The starting design is a nanobody that sits along the strands and adjoining helices of a K Homology domain-containing protein from Methanomicrobia. Every structure and effect described here comes from a prediction model, and real binding may differ.

Target sequence: MVTQYVRIPQDRIGVLIGHNGIVKENIEKKSDSRIEVDSTEGEVYIEGIEGGDPLKVLRVADVINAIGRGFSPENAFLLLDDESLLFDVISIAHLTPKTLKRIKGRVIGRNGRTRRVIEDITGVKISVYGKSIGIIGYPHQAIAAHDAIEMLINGSPHSAVYSFLEKKQRAEERFFFADDKRR

Starting nanobody: EVQLVESGGRLVRTGGSLRLSCAASGFTFSNYNMGWFRQAPGKEREVVAAISSDGNTITHASFVKGRFTISRDNAKNTVYLQMNSLKPEDTAVYYCAAKRNGFWFLPSSIDYWGQGTQVTVSS

Folding the sequences together gives this model.
């Protein structure tokens, strides 16, 4: 049994709660947890219910953190639905306001193109929000996307970043859903 | 090379306090989630507490019951475990752990381990 605490931006609390509390309620039901929200401070307290699976409670912190980092509830819920997915965060809070703006622009790209290309190559979901960049993906893909974003932060040309990612993905196979699509 | 070096473990009486430190090197500390595990003789290694890279997410095992506090100082590349109201059941080797991705602190999910520091709590 564990207790968890997550701090998220105040302006994301409404997204976490959802219309008539439905998002929060769905998280609680799926994860055998109780969630208390302090809307004033942006503080979220998570506790497993008696008889529940304590490992599910650990995943709730990542779901709530993902919502706080700009992911939709739909994308954040992937973390509950697939135990193989990870949530990773790159902080850019240490950068000057000028550098922060430039870096966010480089990662997103014109009309979101850079972010989309990285997502397409790696299969991850990326969110650029506030002073952080969030990544949802399978372990090796999340690491590759993280490294690609660090290259962008450090000034690498976009072509070098894409080449790095393609090389990394070629060295690693990923499951696909099959039925045509069977997993 | 990655190194996690724990310190502060020693013999202490029941009800006493200890502060463990873990100094990290060889990786970008601010990108890693950090945790403390413990292992008593004949028992499996178990998570004690964990803290996210930005300090905004914290987990404590239920047996902690508010007695231990995890914290980190990214400027010093150090994670701490303040242990209060110690009990004989807290006797174990305490390990510093680092993982880059995800906040699931299971032993199999850890990227790097420290060597451990012995904490012994006497009656």
């Amino acid at each position: 049994m564990v207790t968890q605490y997550v701090r998220i931006p105040q302006d994301r609390i409404g997204v976490l709660i959802g219309h008539n509390g439905i998002v929060k309620e769905n998280i609680e039901k799926k994860s055998d947890s109780r969630i208390e929200v302090d809307s004033t401070e942006g503080e979220v307290y998570i506790e497993g219910i008696e008889g529940g699976d304590p490992l599910k409670v650990l995943r709730v912190a990542d779901v709530i953190n993902a919502i706080g980092r700009g992911f939709s509830p739909e994308n954040a819920f992937l973390l509950l639905d697939d135990e193989s997915l990870l949530f990773d965060v790159i902080s850019i809070a240490h950068l000057t306001p000028k550098t922060l703006k430039r870096i966010k622009g480089r990662v997103i790209g014109r009309n979101g193109r850079t972010r989309r290309v990285i997502e397409d190559i790696t299969g991850v979901k990326i969110s650029v929000y506030g002073k952080s960049i969030g990544i949802i993906g399978y372990p090796h893909q999340a690491i590759a996307a993280h490294d690609a974003i660090e290259m962008l932060i450090n000034g690498s040309p976009h072509s070098a970043v894409y080449s790095f990612l393609e090389k990394k993905q070629r060295a690693e196979e990923r499951f696909f859903f099959a039925d045509d699509k069977r997993r | 090379e990655v190194q996690l070096v724990e310190s502060g473990g020693r013999l202490v009486r029941t009800g006493g306090s200890l502060r463990l430190s873990c100094a990290a090197s060889g990786f970008t500390f601010s990108n890693y989630n950090m945790g403390w595990f413990r292992q008593a003789p004949g028992k499996e290694r178990e998570v004690v507490a964990a803290i996210s890279s930005d300090g905004n997410t914290i987990t404590h095992a239920s047996f902690v019951k508010g007695r231990f506090t995890i914290s980190r100082d990214n400027a010093k590349n150090t994670v701490y475990l303040q242990m209060n109201s110690l009990k004989p059941e807290d006797t174990a080797v305490y390990y510093c752990a680092a993982k880059r991705n995800g906040f699931w602190f299971l032993p199999s999910s850890i990227d790097y381990w420290g060597q451990g520091t012995q904490v012994t709590v006497s009656s």

Residues are numbered sequentially along each chain, not by an antibody scheme. CDR2 and the framework after it run beside the target's N-terminal strand, with binder N56, I58, H60 and S62 pairing backbone to backbone with target R7, Y5, T3 and M1. Nearby, binder D54 forms a salt bridge with target R69. CDR3 lies across the target's L86 to D88 strand and reaches the helices on either side. This design is the first baseline.

N56D, in CDR2, underperforms the baseline in silico. The asparagine lies against target R7 and shares a backbone hydrogen bond with it. Aspartate has nearly the same shape and a charge that would seem to suit an arginine neighbour, yet the variant cannot be placed reliably on the target. The contacts do not explain why.

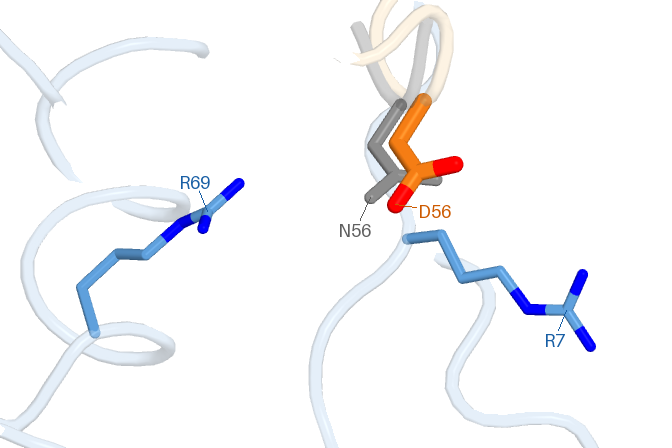
N56D laid onto the baseline pose, with the old side chain in gray, the new one in orange, and target R7 and R69 in blue. Only one of the repeated predictions is pictured each time, with dashes for its possible hydrogen bonds; the text counts only contacts that most of the models share.

With T57W, also in CDR2, predicted affinity falls sharply. The threonine rests on target V6 and hydrogen-bonds to N65, between a strand and a helix. The tryptophan design has no dependable pose, plausibly because an indole ring is too large for that space.

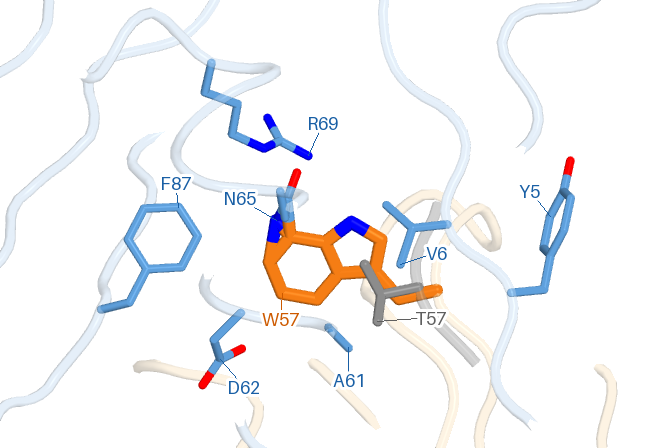
T57W among target Y5, V6, A61, D62, N65, R69 and F87.

W104A, in CDR3, is expected to enhance affinity greatly. The tryptophan contacts target L58, R59 and L86, whereas alanine touches only L58, and elsewhere in the loop binder R100 gains a salt bridge with target D88. The large ring may have kept CDR3 from settling against the target, so its wider contact was not necessarily a better fit. This design becomes the baseline.

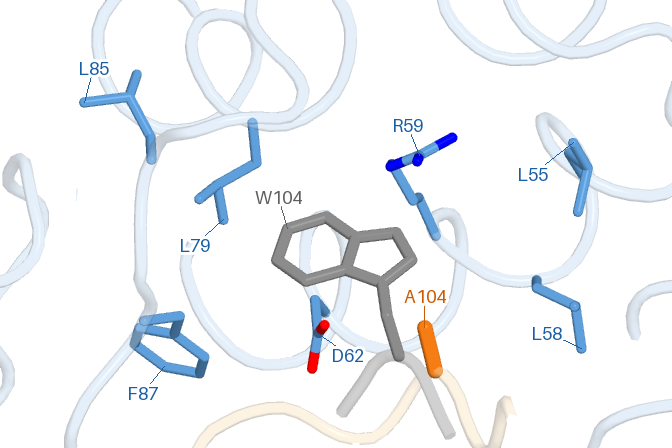
W104A with target L55, L58, R59, D62, L79, L85 and F87.

Predicted affinity falls steeply with F103R, at the adjacent CDR3 position. The phenylalanine hydrogen-bonds to target D62 through its backbone. Arginine could in principle add a salt bridge to that aspartate, but the model finds no convincing arrangement for the complex, leaving the cause unresolved.

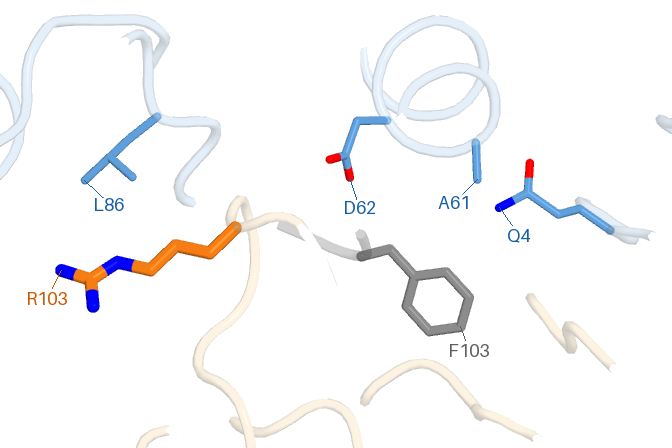
F103R superimposed on the baseline pose, near target Q4, A61, D62 and L86.

A design combining T57V in CDR2 with N101L in CDR3 outperforms the baseline in silico. Valine keeps threonine's branched shape and trades the hydrogen bond to target N65 for packing against V6 and N65. Leucine retains the asparagine's contacts with target L86 and D88 and extends to P139, A142 and I143, a nonpolar patch on a helix. Better burial of nonpolar surface is a likely reason for the gain, though neither substitution is tested alone. Both carry forward into the new baseline.

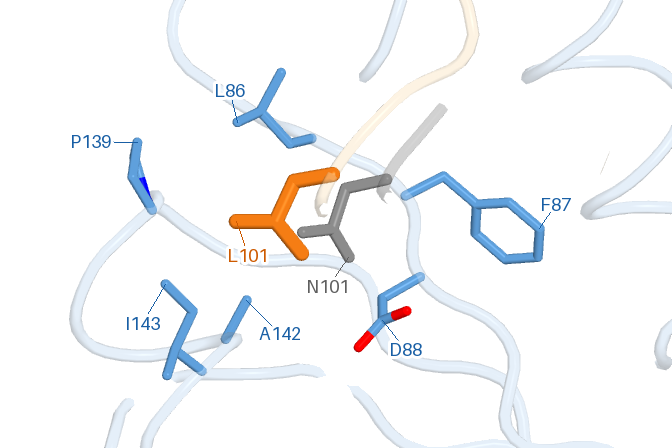
N101L beside target L86, F87, D88, P139, A142 and I143.

L101I is expected to reduce affinity. Isoleucine still meets target L86 and D88 but loses the leucine's contacts with P139, A142 and I143. The two side chains are equal in size and both hydrophobic, which points to shape: leucine branches farther from the backbone and appears to put its bulk nearer the helix.

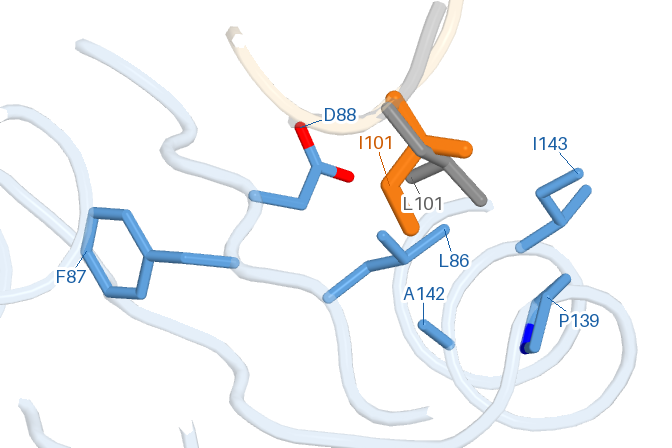
L101I with target L86, F87, D88, P139, A142 and I143.

F103T leaves predicted affinity about the same. Threonine preserves the backbone hydrogen bond to target D62 and adds a side-chain hydrogen bond and packing there. Binder D54 also comes against target V89, while binder T59 loses its hydrogen bond to target Q4 and binder L101 leaves target A142. These gains and losses may cancel, and the baseline keeps F103.

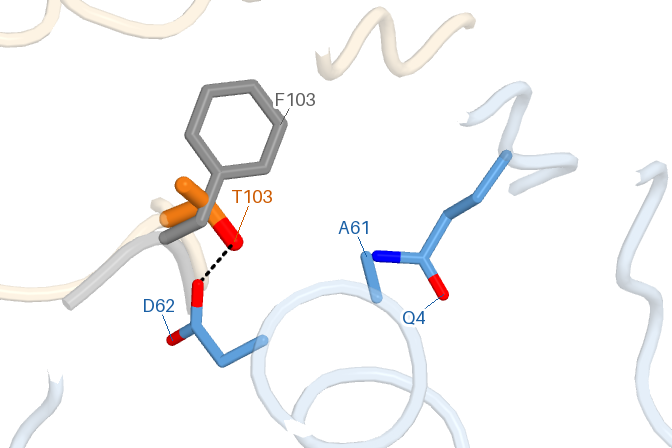
F103T next to target Q4, A61 and D62.

Together, V57D in CDR2 and R100T in CDR3 underperform by a wide margin in silico. In the baseline, the valine fits against target V6 and N65, while the arginine touches target I143, hydrogen-bonds to H146 and pairs with the charge of D147. The variant yields no trustworthy pose. Putting a charge in a packed site and removing a salt bridge could each be costly, and their effects cannot be separated here.

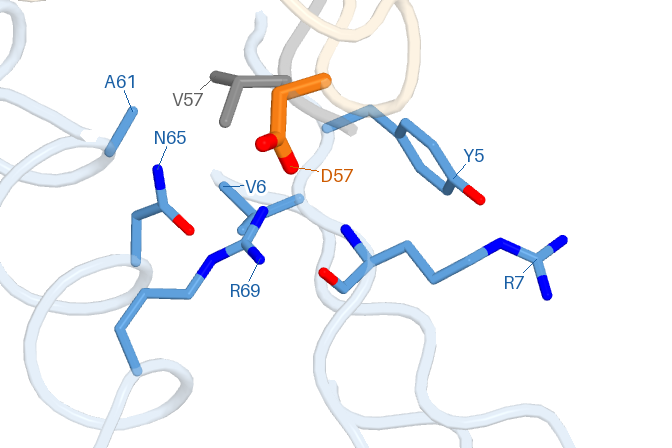
V57D overlaid on the baseline pose, with target Y5, V6, R7, A61, N65 and R69.

When N56D is paired with F103Y, predicted affinity falls. Both positions keep their backbone hydrogen bonds. The aspartate adds salt bridges with target R7 and R69, and the tyrosine lies against target A61, D62, N65 and F87 while hydrogen-bonding to N65. These richer contacts do not account for the result. The cost of stripping water from the new polar groups may contribute, and the earlier N56D result casts suspicion on the aspartate, but the effect of F103Y alone is unknown.

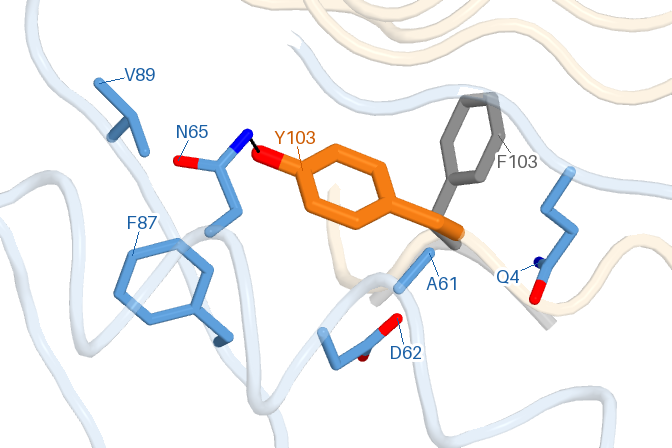
F103Y among target Q4, A61, D62, N65, F87 and V89.

G102A, in CDR3, is expected to reduce affinity severely. The glycine makes a backbone hydrogen bond with target F87, tying the loop to that strand. Alanine loses this bond and touches target L86 instead. Binder L101 and L106 also lose contact with target A142 and L58 respectively, although binder N31 gains a hydrogen bond to target E150. The close approach to the strand probably depends on glycine's small size or its unusual backbone freedom.

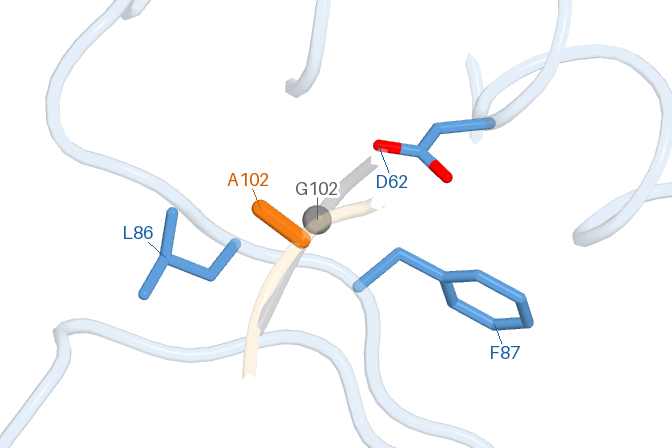
G102A alongside target D62, L86 and F87.

The L101Y design underperforms the baseline in silico. Tyrosine keeps the leucine's contacts with target L86, D88 and I143 but misses P139 and A142, and binder L106 comes away from target L55. A long, flat ring with a polar tip seems to fit this patch less well than leucine does.

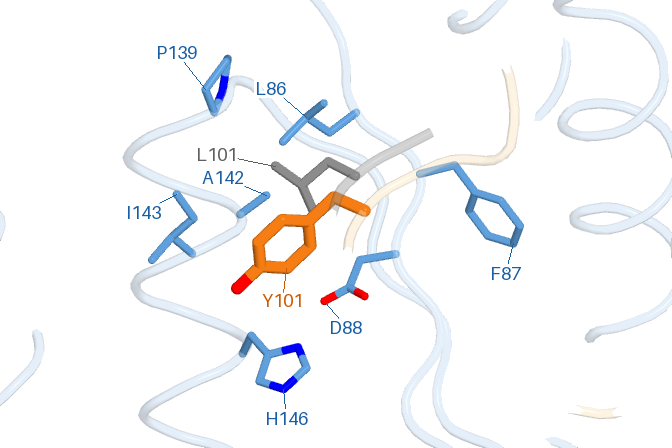
L101Y with target L86, F87, D88, P139, A142, I143 and H146.

F103R, now made on the baseline carrying V57 and L101, lowers predicted affinity. This time the arginine forms a salt bridge with target D62 and hydrogen bonds to Q4 and the backbone of L58, and binder D54 gains contact with target V89. However, the backbone bonds from binder position 103 to target D62 and from binder G102 to target F87 disappear. Binder L101 also loses target A142, and binder A104 loses target L58. Accommodating the arginine appears to pull CDR3 out of its seat.

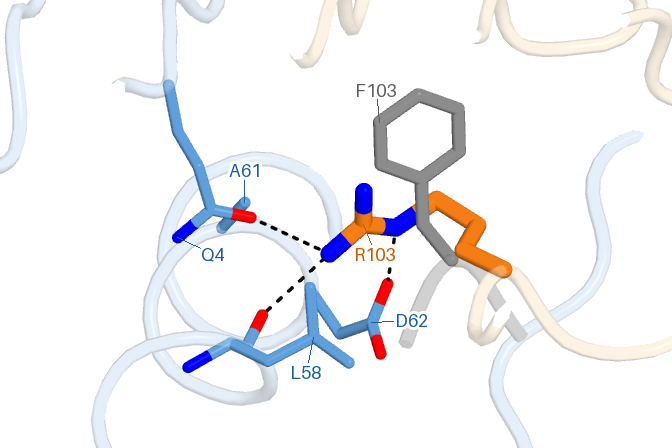
F103R near target Q4, L58, A61 and D62.

The CDR3 pair A104Y and L106I is expected to reduce affinity. In the baseline, the alanine meets target L58 and the leucine covers L55 and L58. Tyrosine contacts target L86 instead, isoleucine only grazes L58, and binder T59 loses its hydrogen bond to target Q4. Poorer coverage of the helix's leucines is a plausible cause. This agrees with a preference for a small residue at binder position 104, though either substitution could be responsible.

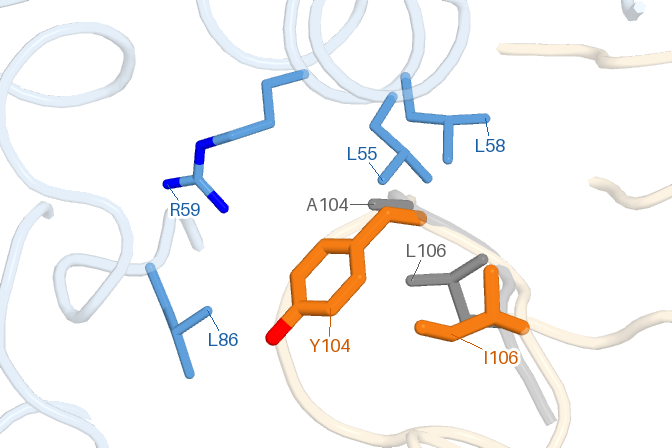
A104Y and L106I with target L55, L58, R59 and L86.

N31K, in CDR1, performs on a par with the baseline in silico. The asparagine rests against target H146 and hydrogen-bonds to it. Lysine keeps the packing and exchanges the hydrogen bond for a salt bridge with target E150, apparently an even trade. The baseline is unchanged.

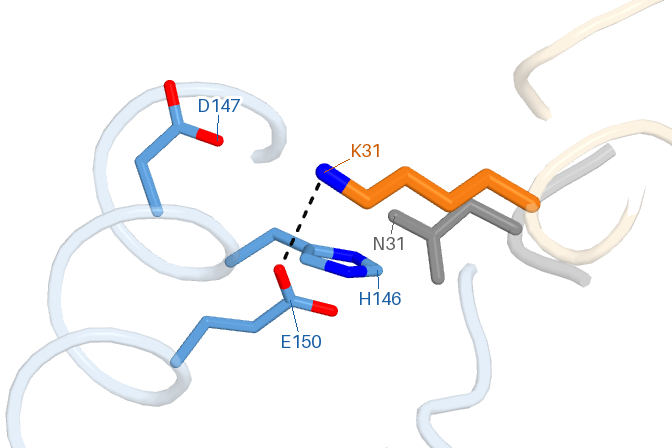
N31K beside target H146, D147 and E150.

With N31K and the CDR2 substitution D54E together, predicted affinity rises. The lysine again lies on target H146 and pairs with E150. Glutamate preserves the aspartate's salt bridge with target R69 and, being one methylene longer, also reaches S91 for packing and a hydrogen bond. Nearby, binder N56 gains hydrogen bonds to target N65, R69 and the backbone of R7. Since N31K alone makes little difference, D54E probably drives the gain, either by itself or in concert with the lysine. Both are kept.

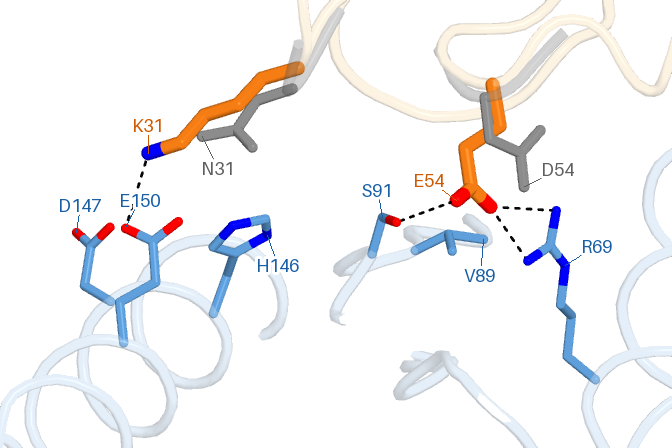
D54E and N31K with target R69, V89, S91, H146, D147 and E150.

This design ranks highest in the series. It carries N31K, D54E, T57V, N101L and W104A, far outperforms the starting nanobody in silico, and has a confidently predicted interface.

Final nanobody: EVQLVESGGRLVRTGGSLRLSCAASGFTFSKYNMGWFRQAPGKEREVVAAISSEGNVITHASFVKGRFTISRDNAKNTVYLQMNSLKPEDTAVYYCAAKRLGFAFLPSSIDYWGQGTQVTVSS

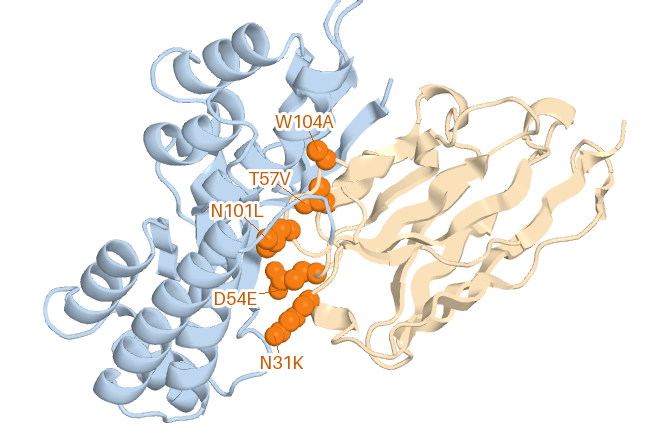
The whole final complex, with the target in pale blue, the binder in pale orange and the side chains that differ from the start as orange spheres.

The predictions favor a binder that pairs its backbone with the target in two places: binder residues 56 to 62 along target M1 to R7, and binder G102 against target F87, supported by the backbone bond from binder position 103 to target D62. Glycine is preferred at 102, where even alanine is very costly. Phenylalanine and threonine serve about equally at 103, while arginine is disfavored in both backgrounds tried.

Around these anchors, the modelled preference is for nonpolar side chains of closely matched size. Leucine at binder position 101 spans target L86 and the P139 to I143 patch better than isoleucine or tyrosine. Alanine at 104, with leucine at 106, suits target L55 and L58. Compact valine fits at binder position 57, against target V6 and N65. Designs with a large aromatic at 57 or 104 rank lower, as do those containing aspartate at 56 or 57, although some of these carry a second substitution.

Among the binder's polar positions, the predictions favor glutamate at 54 for target R69 and S91, and a neutral asparagine at 56 for target R7, N65 and R69. The top design also keeps arginine at 100, near target D88 and H146, and accepts lysine at 31, opposite target E150. New salt bridges alone do not reliably raise predicted affinity, and substitutions that gain side-chain contacts at the expense of CDR3's backbone hydrogen bonds are best avoided.